Engineer: The target is the bacterial peroxide stress protein YaaA.

Its sequence: MKKLLILSCGRRKRPNKGIIRAIDRYDGGWHRVVRKRVFSDDRIDDVDVVILSGRYGLISADYLIPYYEEQEPHRRLREKREEIHRSLRKLIETENYGEIYLLMGSEFKGVVDGAIPKSVDVVFCNGGYGEKMSHFIEWLHR

The starting nanobody: QVQLVESGGGLVQAGGSLRLSCAASGSLSDYNAHGWYRQAPGKQRELVAAILNDGELVYADSVKGRFTLSRDNAKNTVYLQMNSLKPEDTAVYYCNVISIFSYWGQGTQVTVSS

Modelled complex:
Amino acid sequence: MKKLLILSCGRRKRPNKGIIRAIDRYDGGWHRVVRKRVFSDDRIDDVDVVILSGRYGLISADYLIPYYEEQEPHRRLREKREEIHRSLRKLIETENYGEIYLLMGSEFKGVVDGAIPKSVDVVFCNGGYGEKMSHFIEWLHR
Amino acid sequence: QVQLVESGGGLVQAGGSLRLSCAASGSLSDYNAHGWYRQAPGKQRELVAAILNDGELVYADSVKGRFTLSRDNAKNTVYLQMNSLKPEDTAVYYCNVISIFSYWGQGTQVTVSS
Repeated sequence: MKKLLILSCGRRKRPNKGIIRAIDRYDGGWHRVVRKRVFSDDRIDDVDVVILSGRYGLISADYLIPYYEEQEPHRRLREKREEIHRSLRKLIETENYGEIYLLMGSEFKGVVDGAIPKSVDVVFCNGGYGEKMSHFIEWLHR
Repeated sequence: QVQLVESGGGLVQAGGSLRLSCAASGSLSDYNAHGWYRQAPGKQRELVAAILNDGELVYADSVKGRFTLSRDNAKNTVYLQMNSLKPEDTAVYYCNVISIFSYWGQGTQVTVSS
């Protein structure tokens, strides 16, 4: 059964010119970990990766985006909540995920509340950085 | 669901040309981009060229001026014209359609001999 990884976006972005993948554009600590662990030369194929973007909504990690500035990504995400819910429900119905991992701060978790059917196992770690890292790596290899 | 069929690969001498074709079929709505990635042995898959939904074209720096991407909207097909080919262009070329899902073709081999 396929796994879904949902990341939040962040304010920090790589300054690369032109249009690049969202996973390459966003440059928070967890985006760097996901690039290394999921998008390496031995790419993990049983995990789909999507990003909550305040500008673009719910998008694939492969979605092509330009550089842009956003000071309040959480507020933008809340403004797009209904759109994000529709996209997430469609994604879950289409792909039949058994498990969804939320790799984000607790403030972003509220954006997806109510969009995920109770039949889907939602995984979220509230620990500190080291605990979150270990928890995510263990989940990624299950 | 979206299916992608690539064609047009092969063996060519350095300085030569090839034209790749990718036909997309299935439900193709609200997509971001349609284009080509490539992967050489021991290297990461990299973007080569893509056309965005709004018509904007994106090229990797290594292929600018040599490769041209075009789209036939009636056939949901993109074409990659590859001119002035170099041995460094040797790779498996994958068609890709990006939406909330990322759809990939099976790949077509391009081999450029010196």

Analyst: All structures and binding outcomes here are computed predictions, not laboratory measurements.

Engineer: With residues numbered sequentially along each chain, does the nanobody variant N32D with E56R bind less well than the starting design?

Analyst: Yes, far less well in the prediction, so the start remains the working design. Binder N32, in CDR1, lies against target Y63 and L64 and hydrogen-bonds to the latter's backbone, while E56, in CDR2, meets target I19. The variant cannot be placed reliably, so contacts cannot identify the cause.

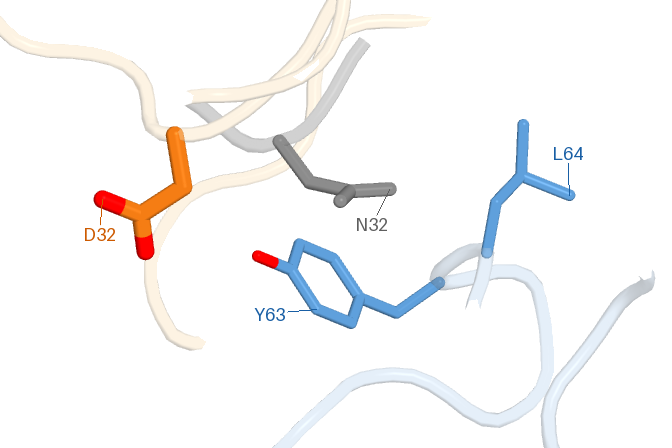
N32D is shown near target Y63 and L64, with the old side chain gray, the new one orange and target residues blue. Each close-up shows one of several predicted models, with close polar atoms joined by dashes; the description keeps to bonds found in a majority of the models.

Engineer: Characterise the effect of L52R with V58L on binding.

Analyst: Unfavourable: predicted binding suffers, and neither is kept. In CDR2, L52 rests on target L64 and V58 on target I19. A charge may suit that nonpolar patch poorly, but the variant's placement is uncertain.

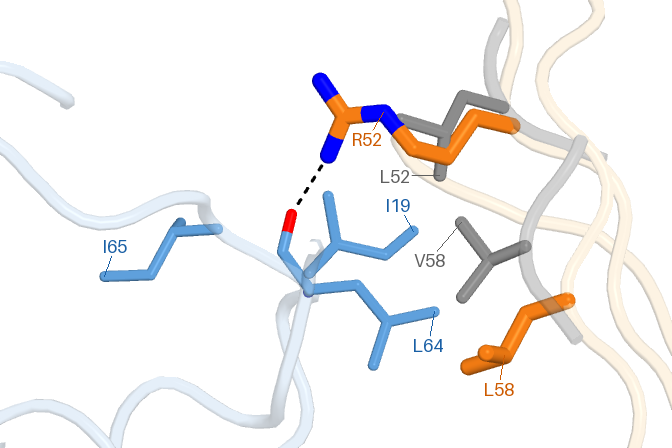
L52R and V58L are shown with target I19, L64 and I65.

Engineer: Would I100T with F101L bind weaker than the working design, or stronger?

Analyst: Stronger, the prediction says, and both mutations carry forward. In CDR3, T100 keeps isoleucine's contacts with target L58 and L91, loses target S87, and gains a hydrogen bond between its backbone and that of target S60. Binder L101 retains target L91 and E95 and adds D48. Smaller side chains may let the loop settle closer, though neither mutation can be credited alone.

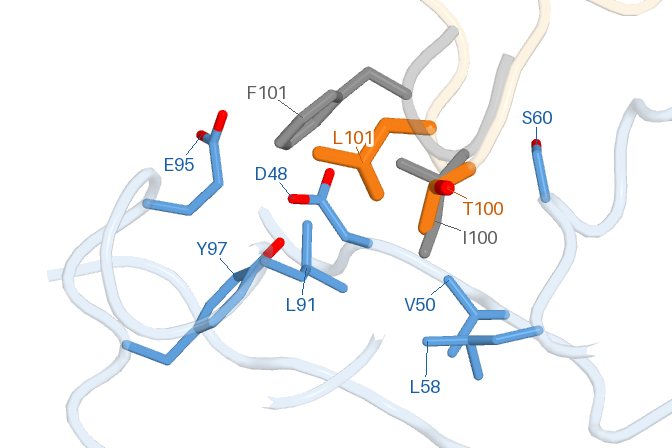
I100T and F101L are shown with target D48, L58, S60, L91 and E95.

Engineer: Does N32A with Y103T bind less well than the working design?

Analyst: Yes, predicted binding is much weaker, and both are dropped. Alanine lacks the amide that probably links binder N32 to the target L64 backbone, and threonine replaces a CDR3 ring that only grazes target E95. Without a dependable pose, their effects cannot be separated.

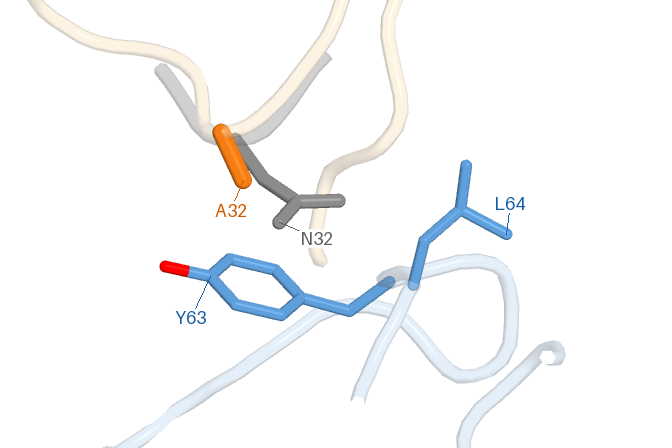
N32A is laid onto the earlier design's pose beside target Y63 and L64.

Engineer: What effect does E56H with L101F have?

Analyst: Unfavourable: modelled binding falls, so the working design stands. Binder H56 meets target I19 more fully than glutamate does, but F101 loses target D48 while keeping L91 and E95. This suggests that branched leucine fits there better than a broad ring, although the histidine could also contribute.

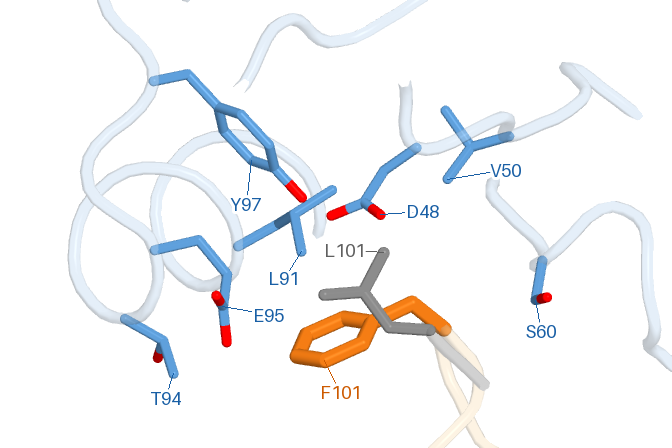
L101F is shown with target D48, L91 and E95.

Engineer: Would N32G with S102V bind weaker or stronger?

Analyst: Much weaker, by prediction, and neither stays. Glycine removes the side chain lying against target Y63 and L64. In CDR3, S102 hydrogen-bonds to target D62, and valine has no hydroxyl to offer that carboxylate. Either loss could matter, but the variant has no trustworthy placement.

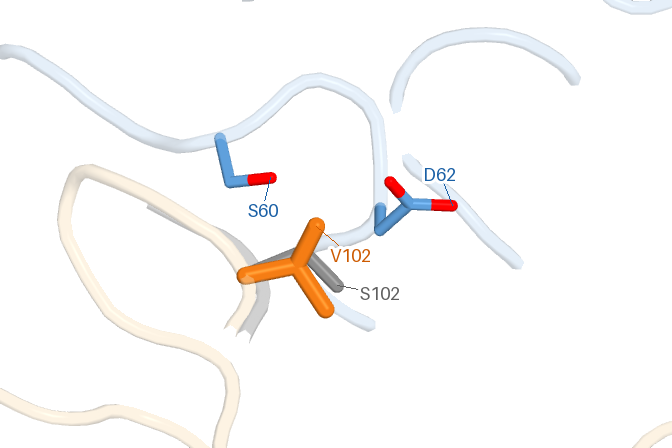
S102V is shown with target S60 and D62.

Engineer: Does N32L with I98L bind less well?

Analyst: Yes, it is expected to bind far less well and is set aside. In CDR3, I98 sits against target D62, Y63 and L64. Leucine moves the branch point there and removes the polar amide at binder position 32. The new contacts are too uncertain to explain the result.

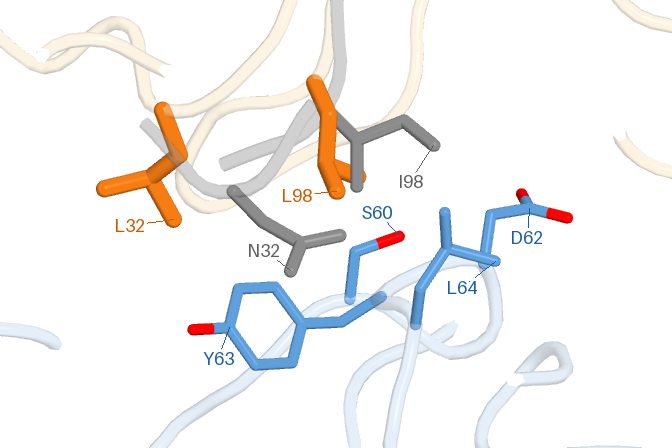
N32L and I98L are shown with target S60, D62, Y63 and L64.

Engineer: Characterise the effect of A50I with S99D.

Analyst: Unfavourable: computed binding suffers, and both are discarded. In CDR2, I50 makes fuller contact with target L64 than alanine does. In CDR3, D99 only brushes target S60 and Y63, as serine does. The contacts do not explain the decline, though an unpaired charge at the interface could be costly.

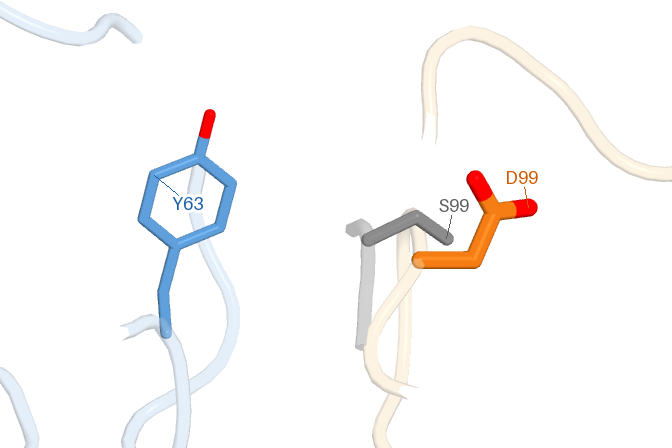
S99D is shown beside target Y63.

Engineer: Would A33I with I98V bind weaker or stronger?

Analyst: Stronger in the prediction, and both join the working design. In CDR1, I33 reaches target Y63 as well as L64, while binder V98 keeps target D62 and Y63 but releases L64. Binder L47 and L52 gain contact with that leucine. Binder T100 gains a hydrogen bond to the target L58 backbone, and binder N32 loses its bond to target L64. Enlarging one side chain while trimming another may distribute nonpolar bulk better around this target loop.

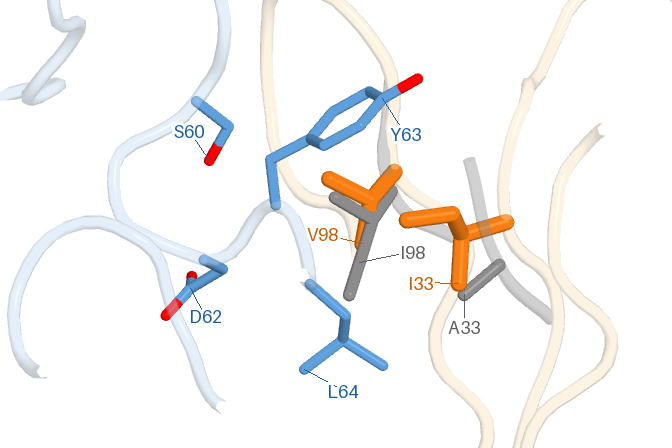
A33I and I98V are shown with target S60, D62, Y63 and L64.

Engineer: Does N32R with L52E bind less well?

Analyst: Yes, modelled binding drops sharply, so neither is retained. Binder R32 still meets target Y63, but E52 keeps only target I19 and loses L64, plausibly because a carboxylate suits a leucine surface poorly. Binder S99, T100 and Y103 also lose their hydrogen bonds to target S60, L58 and E95, respectively. New contacts with target R21, D41 and R43 suggest that the nanobody shifts.

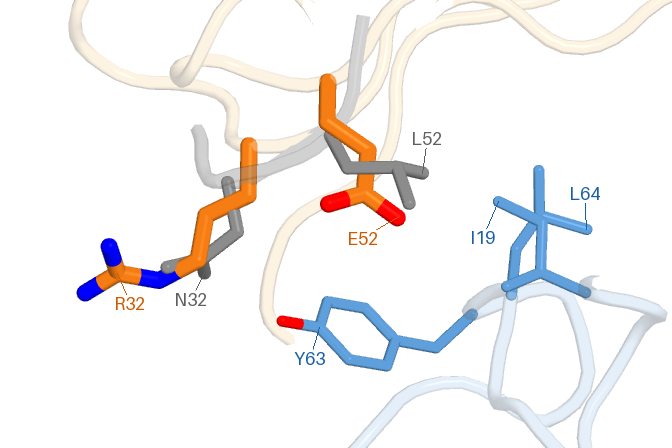
N32R and L52E are shown with target I19, Y63 and L64.

Engineer: How does N32D with S99G affect binding?

Analyst: Favourably: predicted binding improves, and both carry forward. Binder D32 stays against target Y63 and adds a hydrogen bond to it, a role that suits a carboxylate. Binder G99 preserves the backbone bond with target S60, which needs no side chain. N32D also appears in the unfavourable first trial, so its partner mutation or the surrounding design probably matters.

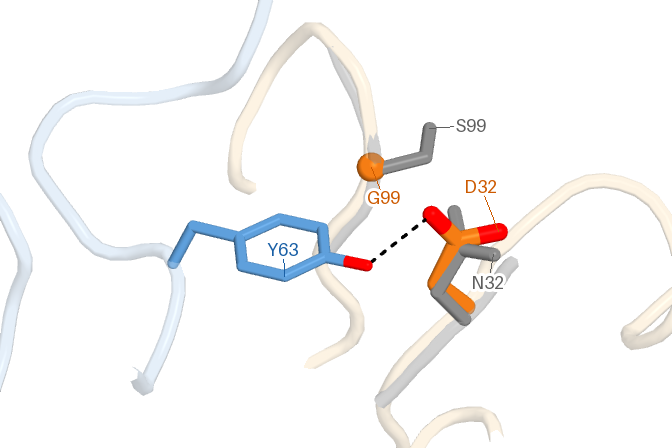
N32D and S99G are shown with target Y63.

Engineer: Would G99M with T100I bind weaker or stronger?

Analyst: Probably neither; the predictions are roughly equal, and the working design is unchanged. Both positions keep their backbone bonds with target S60. Binder I100 adds contact with target S87 but gives up threonine's hydrogen bond to target L58, and binder Y103 loses its bond to target E95. The gains and losses may cancel.

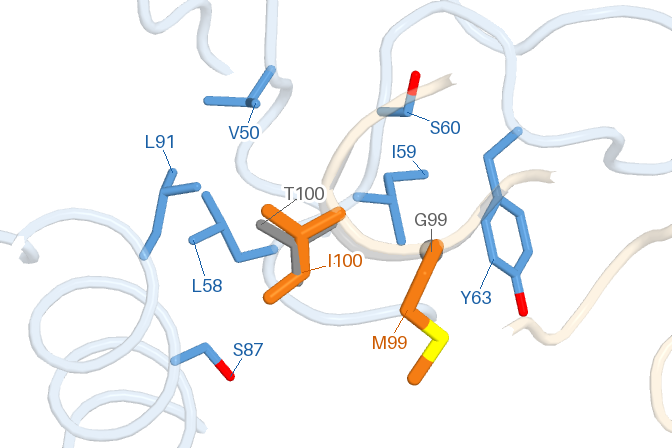
G99M and T100I are shown with target L58, S60, Y63, S87 and L91.

Engineer: Does T100S with S102V bind less well?

Analyst: Yes, far less well as modelled, and both are rejected. Binder S100 keeps threonine's hydrogen bonds but, lacking its methyl group, loses the packing against target L58 and L91. Binder V102 still touches target D62 but no longer hydrogen-bonds to it. A new salt bridge between binder D30 and target K90 apparently cannot compensate.

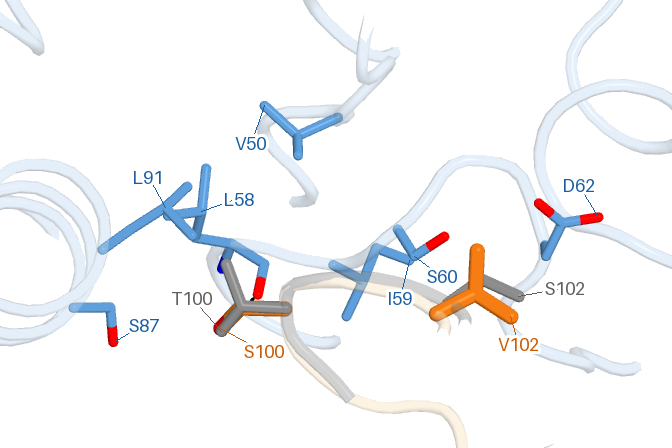
T100S and S102V are shown with target L58, S60, D62 and L91.

Engineer: Characterise the effect of N53P with T100V.

Analyst: Favourable: computed binding improves, and both enter the working design. Binder V100 loses the hydrogen bond to target L58 but retains packing against target L58 and L91 and the backbone bond with target S60. In CDR2, P53 only skims target Y63, like asparagine. No new contact explains the gain. Valine may suit the leucines better, or proline may stiffen its loop.

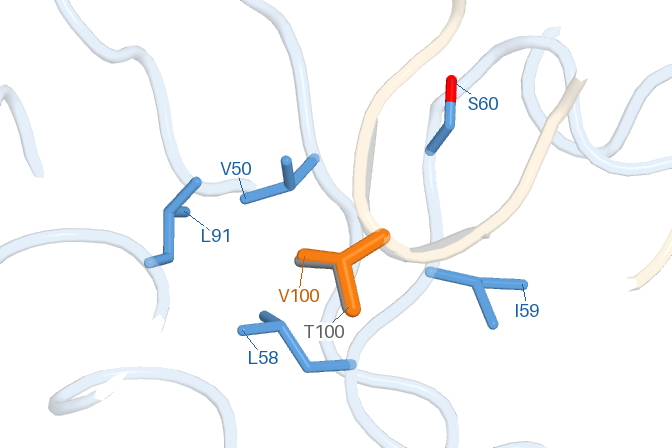
T100V is shown with target L58, S60 and L91.

Engineer: Would A50G with L101F bind weaker or stronger?

Analyst: Much weaker, according to the prediction, so neither is kept. Binder G50 loses alanine's faint contact with target L64. Binder F101 trades target D48 for T94, and binder V100 loses its backbone bond with target S60. The ring may displace CDR3, though glycine's share is unknown.

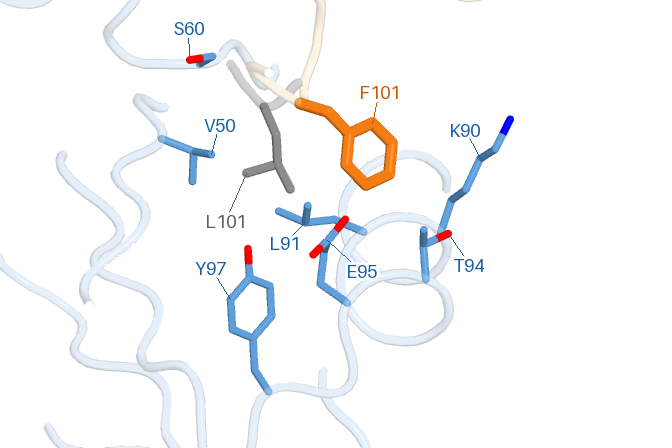
L101F is shown with target S60, L91, T94 and E95.

Engineer: Does I33V with L101E bind less well?

Analyst: Yes, predicted binding is far weaker, and the working design stands. Binder V33 keeps target Y63 and L64. Binder E101 still meets target L91 but loses D48 and brings a negative charge close to target E95. Repulsion is a plausible cause, despite a new hydrogen bond between binder W104 and target D62.

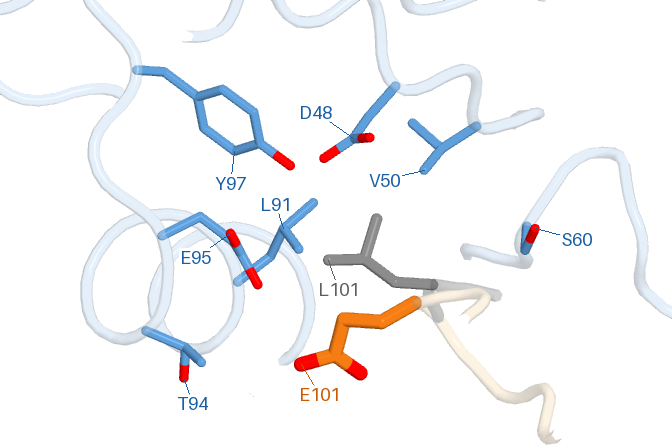
L101E is shown with target D48, L91 and E95.

Engineer: Which design is best overall?

Analyst: The one carrying N32D, A33I, N53P, I98V, S99G, I100V and F101L, which is predicted to bind far better than the start, with a confidently modelled interface.

Its sequence: QVQLVESGGGLVQAGGSLRLSCAASGSLSDYDIHGWYRQAPGKQRELVAAILPDGELVYADSVKGRFTLSRDNAKNTVYLQMNSLKPEDTAVYYCNVVGVLSYWGQGTQVTVSS

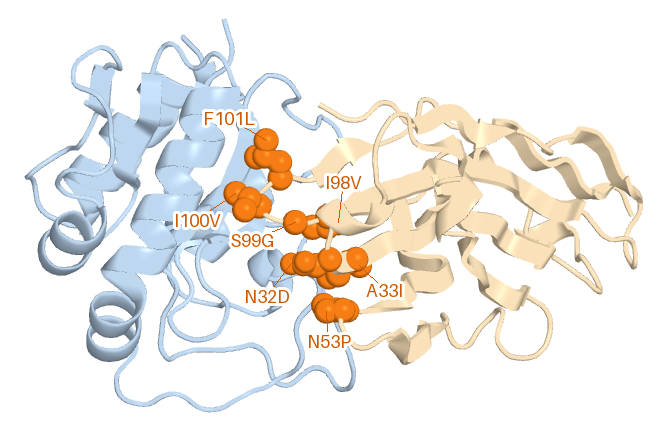
The final complex shows the target in pale blue and the binder in pale orange, with side chains that differ from the start as orange spheres.

Engineer: What does this target want from a binder?

Analyst: The predictions favour a CDR3 whose backbone at 99 and 100 pairs with target S60. Because the mutations come in pairs, individual preferences are inferences. Binder position 100 appears to need enough carbon to cover target L58 and L91, which valine, threonine and isoleucine supply. Leucine suits binder 101, among target D48, L91 and E95, while binder S102 and Y103 provide hydrogen bonds to target D62 and E95.

Around target Y63 and L64, the predictions favour aliphatic side chains at binder 33, 47, 52 and 98, with isoleucine at 33 paired with valine at 98, and a hydrogen-bonding aspartate at 32 alongside G99. They disfavour variants with a charge at binder 52, aspartate at 99, serine at 100, phenylalanine or glutamate at 101, or valine replacing the hydroxyl-bearing serine at 102.